Scientist: Which surface of the target does this antibody cover?

Colleague: Mostly the strands of CsgE, a curli assembly and transport component from Gammaproteobacteria, where aromatic side chains lie among charged ones. All the structures and binding outcomes here are computed, and none has been measured.

Scientist: The target sequence is: MSRALLAVVALCCALGSHARAGEDEIMGFIVDSTISHIGREFYRSFSDRLRDTSKLDFNLVVRERPDARWGSLVWVEYERNVVYRQFLRPNTSQLQDEARAAADLVLEAIAQQKLQRLLQDTHDLERDEI

The starting antibody Fv is: VH: QVQLQESGPGLVKPSETLSLTCTVSGFSVSSYTLHWVRQAPGKGLEWLGVIFRNGATAYNTPFTSRLTISVDTSKNQFSLKLSSVTAADTAVYYCARDKGVVIQHWGQGTLVTVSS VL: EIVLTQSPDFQSVTPKEKVTITCRASQSIDYYLHWYQQKPDQSPKLLIKHASTLLSGIPSRFSGSGSGTDFTLTINSLEAEDAATYYCQQDYGIYLTFGQGTKLEIK

Co-folded model of the target and the binder:
Amino acid sequence: MSRALLAVVALCCALGSHARAGEDEIMGFIVDSTISHIGREFYRSFSDRLRDTSKLDFNLVVRERPDARWGSLVWVEYERNVVYRQFLRPNTSQLQDEARAAADLVLEAIAQQKLQRLLQDTHDLERDEI
Amino acid sequence: QVQLQESGPGLVKPSETLSLTCTVSGFSVSSYTLHWVRQAPGKGLEWLGVIFRNGATAYNTPFTSRLTISVDTSKNQFSLKLSSVTAADTAVYYCARDKGVVIQHWGQGTLVTVSS
Amino acid sequence: EIVLTQSPDFQSVTPKEKVTITCRASQSIDYYLHWYQQKPDQSPKLLIKHASTLLSGIPSRFSGSGSGTDFTLTINSLEAEDAATYYCQQDYGIYLTFGQGTKLEIK
Repeated sequence: MSRALLAVVALCCALGSHARAGEDEIMGFIVDSTISHIGREFYRSFSDRLRDTSKLDFNLVVRERPDARWGSLVWVEYERNVVYRQFLRPNTSQLQDEARAAADLVLEAIAQQKLQRLLQDTHDLERDEI
Repeated sequence: QVQLQESGPGLVKPSETLSLTCTVSGFSVSSYTLHWVRQAPGKGLEWLGVIFRNGATAYNTPFTSRLTISVDTSKNQFSLKLSSVTAADTAVYYCARDKGVVIQHWGQGTLVTVSS
Repeated sequence: EIVLTQSPDFQSVTPKEKVTITCRASQSIDYYLHWYQQKPDQSPKLLIKHASTLLSGIPSRFSGSGSGTDFTLTINSLEAEDAATYYCQQDYGIYLTFGQGTKLEIK
């Protein structure tokens, strides 16, 4: 442990065990970079699903490029890699279902990426789909 | 494991419809975003269009009126139809796949010649 | 429409030399740029995604850099098998575009 970490631990002991509970309260962020009503509705359903189905111990960015003719292109980035990309049509009921499916796919992609890192030290398998 | 293979006629007459099928294995067409790309002999790559997992399509602007991309989930295939072809449509046609990352898996390509 | 302009169109290079290929976008595309290698009679092969991320199995002599409008593919010590045509490609929006290509030949 660093000397700065030791100083923080000593201060936290004086204030009780709140610092350890604070680590359990540190959660990742799902950044909303959407623009349109379609994008914001996707973001709400997507992030609600992630909060309901995961520890949220990762950071994501949700981005959108509206297309006036066809709807909106929406994508999700994890550690500067695109892990979900979909074109969304303006149908509110399907939009919620698509956003929830997106959350499930993103969780799978994150899990696969974490597993790939563990295995790369022992094997030369290609894992570039995500 | 993951494979894509284009099939269709190698020769198409001008003004007719070019029709190609991409047969895939190692994955379901319904789980990925699917593209068509072509390359005229000696020329660069030209993106034609895409079909997303939800069935939405987008076509490159010059092809908007002539191009249709569709999926047949029961046969695990997706297809391209390009109407009113001319000699300028002579090219190698590729089908390709991405999962929201980038196009990484490509078919072998099939040459289509438009000639009388 | 986002136009990608590559430079040079052609380059004849001695093995072991450093090669630099540039790609300029007509508008900012952040880091949504990818590099492909295509050898004669073959399908394109993805080398680099998102400007700088090298794909698994691609030799470390390949690298990519840039963001916004100006991007570079570098081959640090050219090998004979690197003779190919190289394309940049963007997917910033729904419509994908490719650069016109850069052909590398070995002297």

I number each chain sequentially and mark antibody residues HC or LC, for heavy or light chain. Unmarked residues belong to CsgE. Each round is compared with the reference, the best design so far.

What does LC S56->H do? This CDR-L2 serine has no consistent target contact.

Colleague: It ranks about level with the start, which remains the reference. Histidine finds no steady partner either.

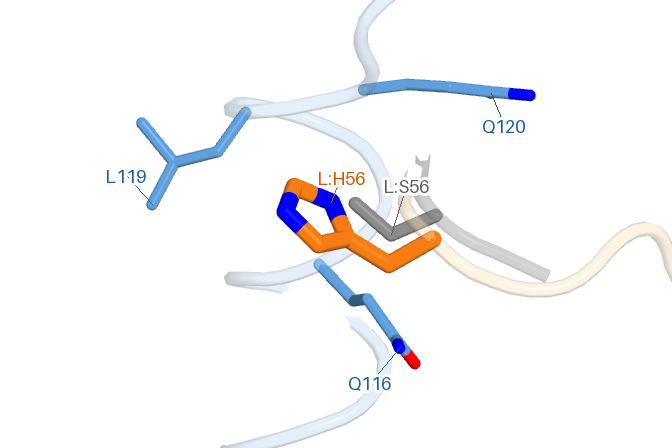
LC S56->H near Q116, L119 and Q120, with the old binder overlaid on the new pose, the old side chain gray, the new orange and target residues blue. Only one of the repeated predictions is pictured each time, with dashes for its possible hydrogen bonds; the discussion ignores those that don't recur across predictions.

Scientist: And LC I94->E, where the CDR-L3 isoleucine rests against F87?

Colleague: It ranks lower and is dropped. The glutamate cannot be placed reliably, but a charge is plausibly a poor substitute for hydrocarbon beside an aromatic ring.

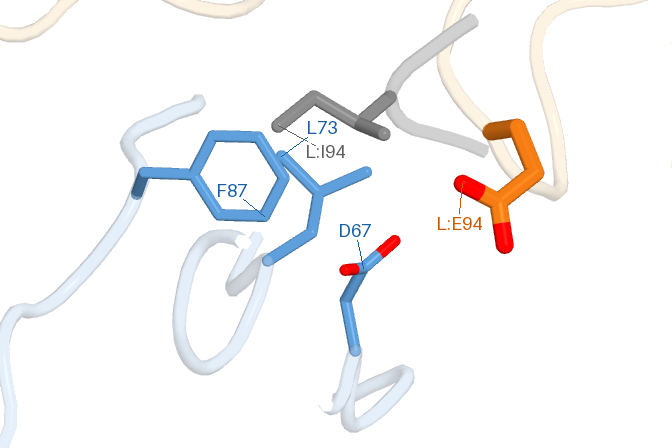
LC I94->E with D67, L73 and F87.

Scientist: What about LC L55->K + LC S56->H? Neither original residue steadily touches CsgE.

Colleague: The ranking hardly moves, so the reference stays. Lysine has no regular partner and histidine only grazes Q120, suggesting both are peripheral.

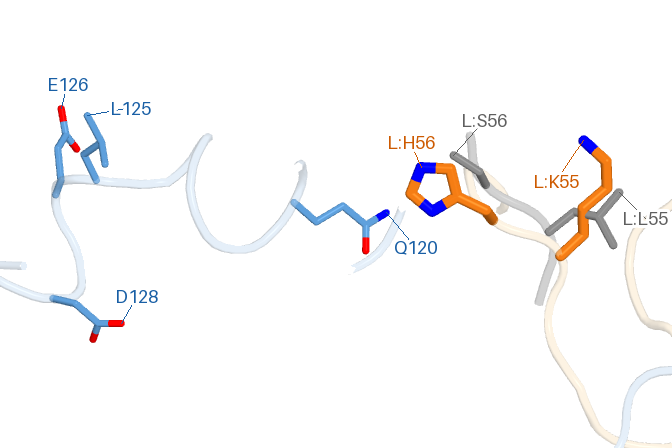
LC L55->K + LC S56->H with Q120, L125, E126 and D128.

Scientist: Take HC F52->Y + LC I94->V. The CDR-H2 phenylalanine lies against L73, Q86 and F87, and the isoleucine against F87.

Colleague: The pair is predicted to stabilize the complex and becomes the reference. Tyrosine meets R85, Q86 and F87, while valine meets D67 and F87. HC A58 gains contact with F87, and HC Y59 and HC T64 with W70, though LC G93 loses its backbone hydrogen bond to R85. Broader aromatic packing may explain the gain, but this round cannot separate the mutations.

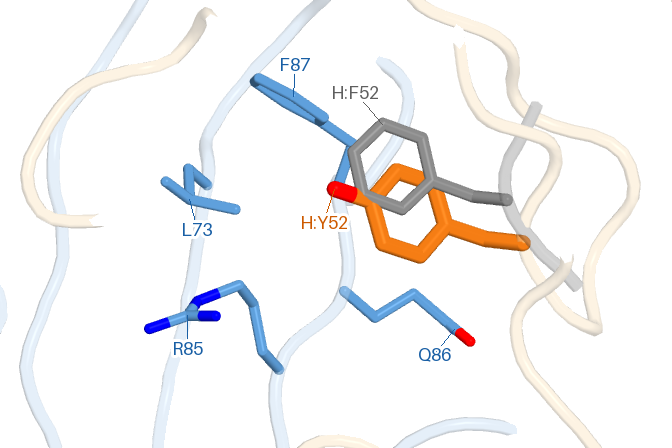
HC F52->Y with L73, R85, Q86 and F87.

Scientist: LC Y95 hydrogen-bonds to W70 and packs against it. How does LC Y95->W fare?

Colleague: It is expected to hurt and is set aside. Tryptophan merely brushes D67, and HC A58 also loses contact with W70. The larger ring, lacking a hydroxyl, probably cannot reproduce tyrosine's fit.

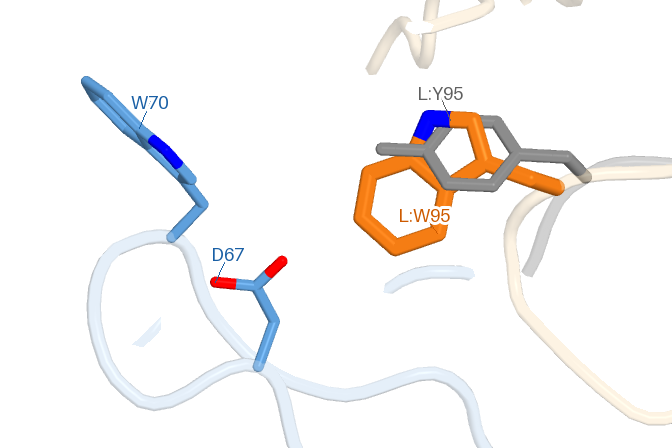
LC Y95->W with D67 and W70.

Scientist: What follows from HC R53->N, given that the arginine leans on helical L105?

Colleague: There is no appreciable change in rank, and arginine stays. Asparagine hydrogen-bonds to Q86 instead, perhaps an even trade.

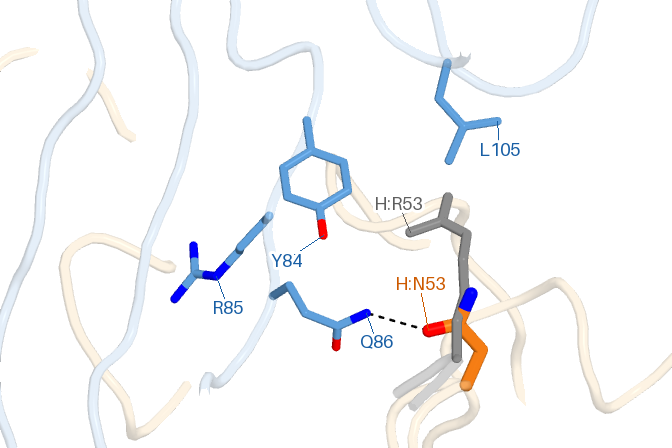
HC R53->N with Y84, R85, Q86 and L105.

Scientist: LC G93 only skims R65 and L73. What about LC G93->Y?

Colleague: It ranks below the reference. Tyrosine packs against R65, but HC A58 loses W70 and F87, and HC K99 loses its salt bridge to E108. Added bulk may shift the antibody at the expense of contacts elsewhere.

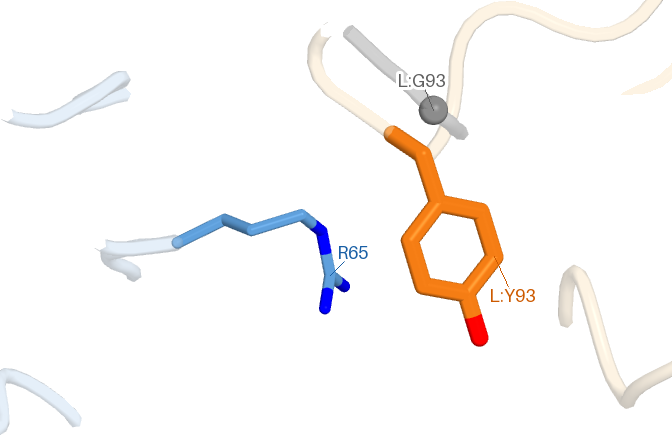
LC G93->Y with R65.

Scientist: In CDR-L1, LC Y31 hydrogen-bonds to E77 and lies against R80. How does LC Y31->D compare?

Colleague: It is predicted to destabilize the complex severely. Aspartate scarcely reaches R80, the E77 bond is gone, and HC N54 loses its hold on E98. Replacing a long hydrogen-bond donor with a short acid near acidic E77 likely costs both reach and charge compatibility.

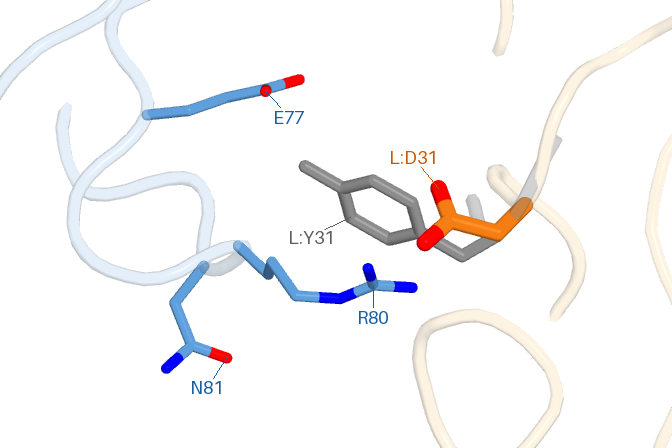
LC Y31->D with E77, R80 and N81.

Scientist: And next door, LC Y32->K? That tyrosine hydrogen-bonds to W75 and E77 and packs against both, plus V82.

Colleague: It ranks about the same and is not adopted. Lysine keeps the W75 and V82 packing without the hydrogen bonds, so its long hydrocarbon stem may supply much of what matters here.

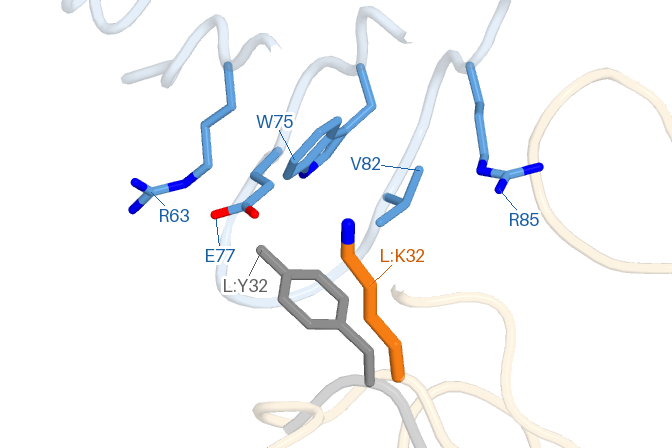
LC Y32->K with R63, W75, E77 and V82.

Scientist: In this reference LC S56 lightly touches Q116. Does LC S56->Q matter?

Colleague: It is expected neither to help nor to hurt, so serine stays. Glutamine touches Q116 just as faintly, again suggesting an edge position.

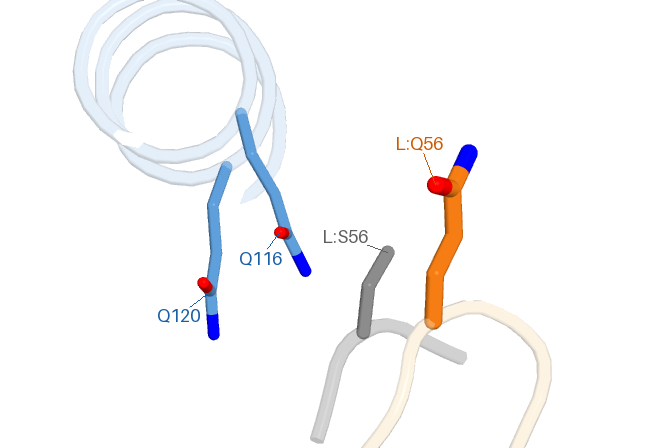
LC S56->Q with Q116 and Q120.

Scientist: Consider HC N54->H. The asparagine packs against Q86 and E98 and hydrogen-bonds to E98 and the F87 backbone, while its own backbone bonds to R89.

Colleague: That design ranks far lower. Histidine's placement is too uncertain to read contacts from. My inference is that its ring cannot match the compact amide's hydrogen-bond geometry along the strand.

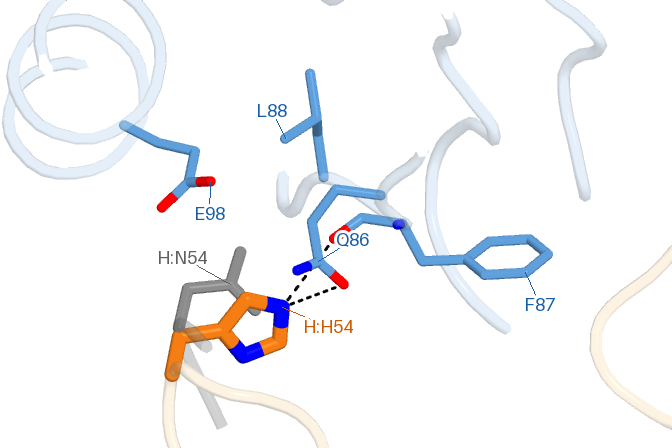
HC N54->H with Q86, F87, L88 and E98.

Scientist: What of HC R53->G + HC G100->K? The arginine contacts L105, and the CDR-H3 glycine hydrogen-bonds to Y84, backbone to backbone.

Colleague: Together they are expected to hurt, and neither is kept. The new glycine grazes Q86, while lysine meets I130 and lacks the Y84 bond. Disrupted backbone pairing could be responsible, but so could a more flexible CDR-H2.

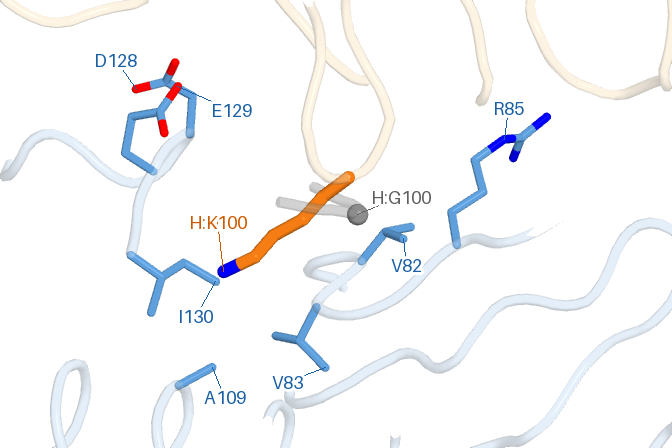
HC G100->K with V82, V83, R85 and I130.

Scientist: Also in CDR-H3, HC V101 sits against V83. What happens with HC V101->A?

Colleague: It ranks higher and becomes the reference. Alanine contacts V82 and LC V94 gains L73, although HC Y52 loses R85 and HC A58 loses W70 and F87. A smaller side chain may sit more comfortably against the strand, but these mixed contacts don't settle the reason.

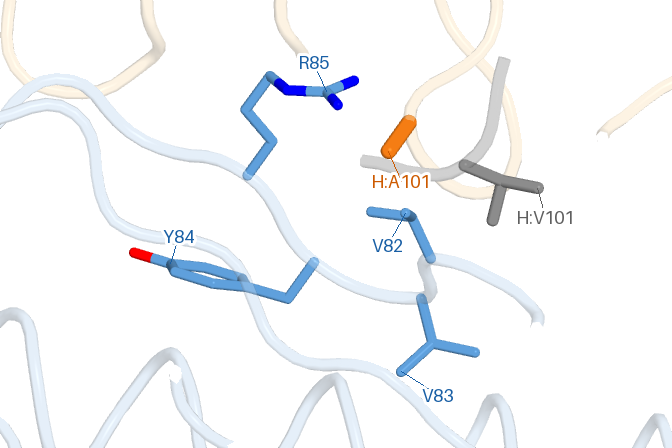
HC V101->A with V82, V83, Y84 and R85.

Scientist: HC A56 rests on F87 and R89. How about HC A56->Q?

Colleague: The rank is essentially unchanged, and alanine remains. Glutamine keeps both partners. New contacts elsewhere with W70 and R69 may offset losses at E98 and L73.

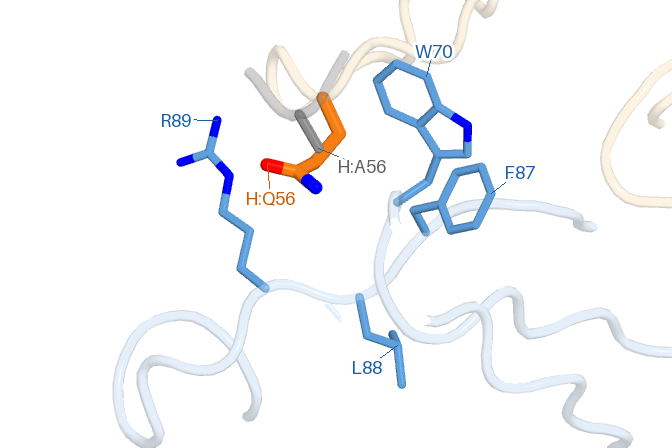
HC A56->Q with W70, F87, L88 and R89.

Scientist: HC Y52 now packs against Q86 and F87. What does the reversal, HC Y52->F, do?

Colleague: It is predicted to destabilize the complex, so tyrosine stays. Phenylalanine keeps both partners and adds L73, so the contacts don't explain the drop. Still, this isolates a preference for the hydroxyl-bearing ring in this background.

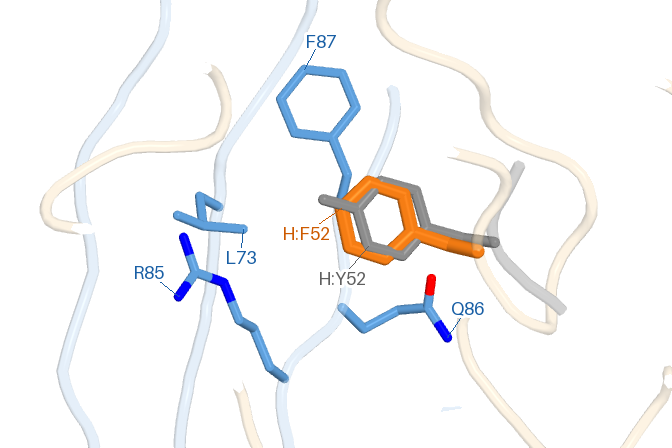
HC Y52->F with L73, R85, Q86 and F87.

Scientist: And HC A58->F? The alanine currently has no steady partner.

Colleague: It is expected to help and is carried forward. Phenylalanine lies against R69 and F87, probably spanning a gap that alanine leaves open. HC R53 gains a salt bridge to E98 and LC T53 a hydrogen bond to N81, while HC N54 gives up its E98 bond and Q86 packing.

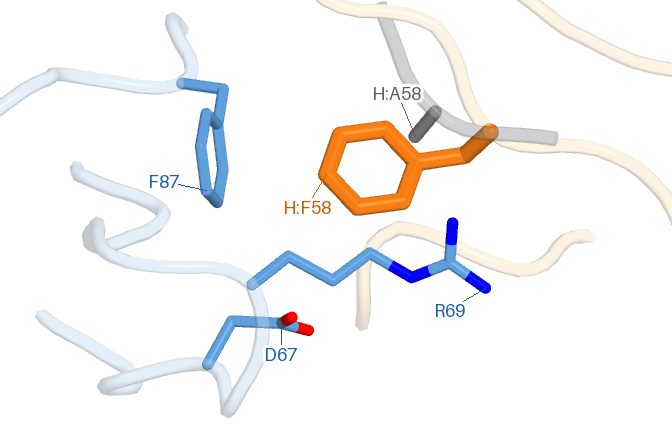
HC A58->F with D67, R69 and F87.

Scientist: In CDR-H1, HC T33 just brushes R85. What does HC T33->K give?

Colleague: It ranks lower, leaving the reference unchanged. Lysine puts a positive charge close to R85, which likely repels it, and LC Y32 loses its packing against E77.

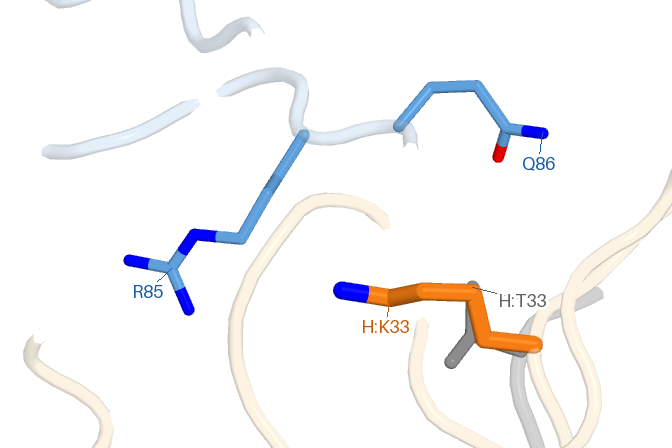
HC T33->K with R85 and Q86.

Scientist: Which design comes out best overall?

Colleague: The one carrying HC F52->Y + HC A58->F + HC V101->A + LC I94->V. It ranks far higher than the start, with moderate confidence in its predicted interface.

Its sequence is: VH: QVQLQESGPGLVKPSETLSLTCTVSGFSVSSYTLHWVRQAPGKGLEWLGVIYRNGATFYNTPFTSRLTISVDTSKNQFSLKLSSVTAADTAVYYCARDKGAVIQHWGQGTLVTVSS VL: EIVLTQSPDFQSVTPKEKVTITCRASQSIDYYLHWYQQKPDQSPKLLIKHASTLLSGIPSRFSGSGSGTDFTLTINSLEAEDAATYYCQQDYGVYLTFGQGTKLEIK

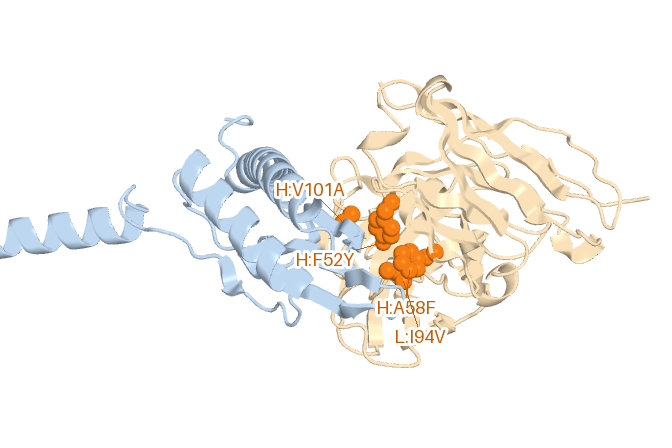
The final complex, with CsgE pale blue, the antibody pale orange and side chains that differ from the start as orange spheres.

Scientist: So what does this target want from a binder?

Colleague: The predictions favor surrounding F87 with CDR-H2: tyrosine at HC 52, phenylalanine at HC 58, and asparagine at HC 54 to hydrogen-bond to the target backbone. Along the strand from V82 to R85, they favor a small alanine at HC 101. Glycine at HC 100 and valine at LC 94 also feature in the best design, though neither has its effect isolated.

On the light chain, they favor tyrosine at LC 31 to reach E77 and R80, and tyrosine over tryptophan at LC 95. LC 32 accepts tyrosine or lysine against W75 and V82. LC H50 bonds to N81, LC D91 to R85 and LC Y92 to R65, but no round probes them.

They disfavor acids at LC 31 and LC 94, lysine at HC 33 beside R85, histidine at HC 54, and a bulky ring at LC 93. The mutations tried at LC 55 and LC 56, on the rim of the interface, offer no predicted gain.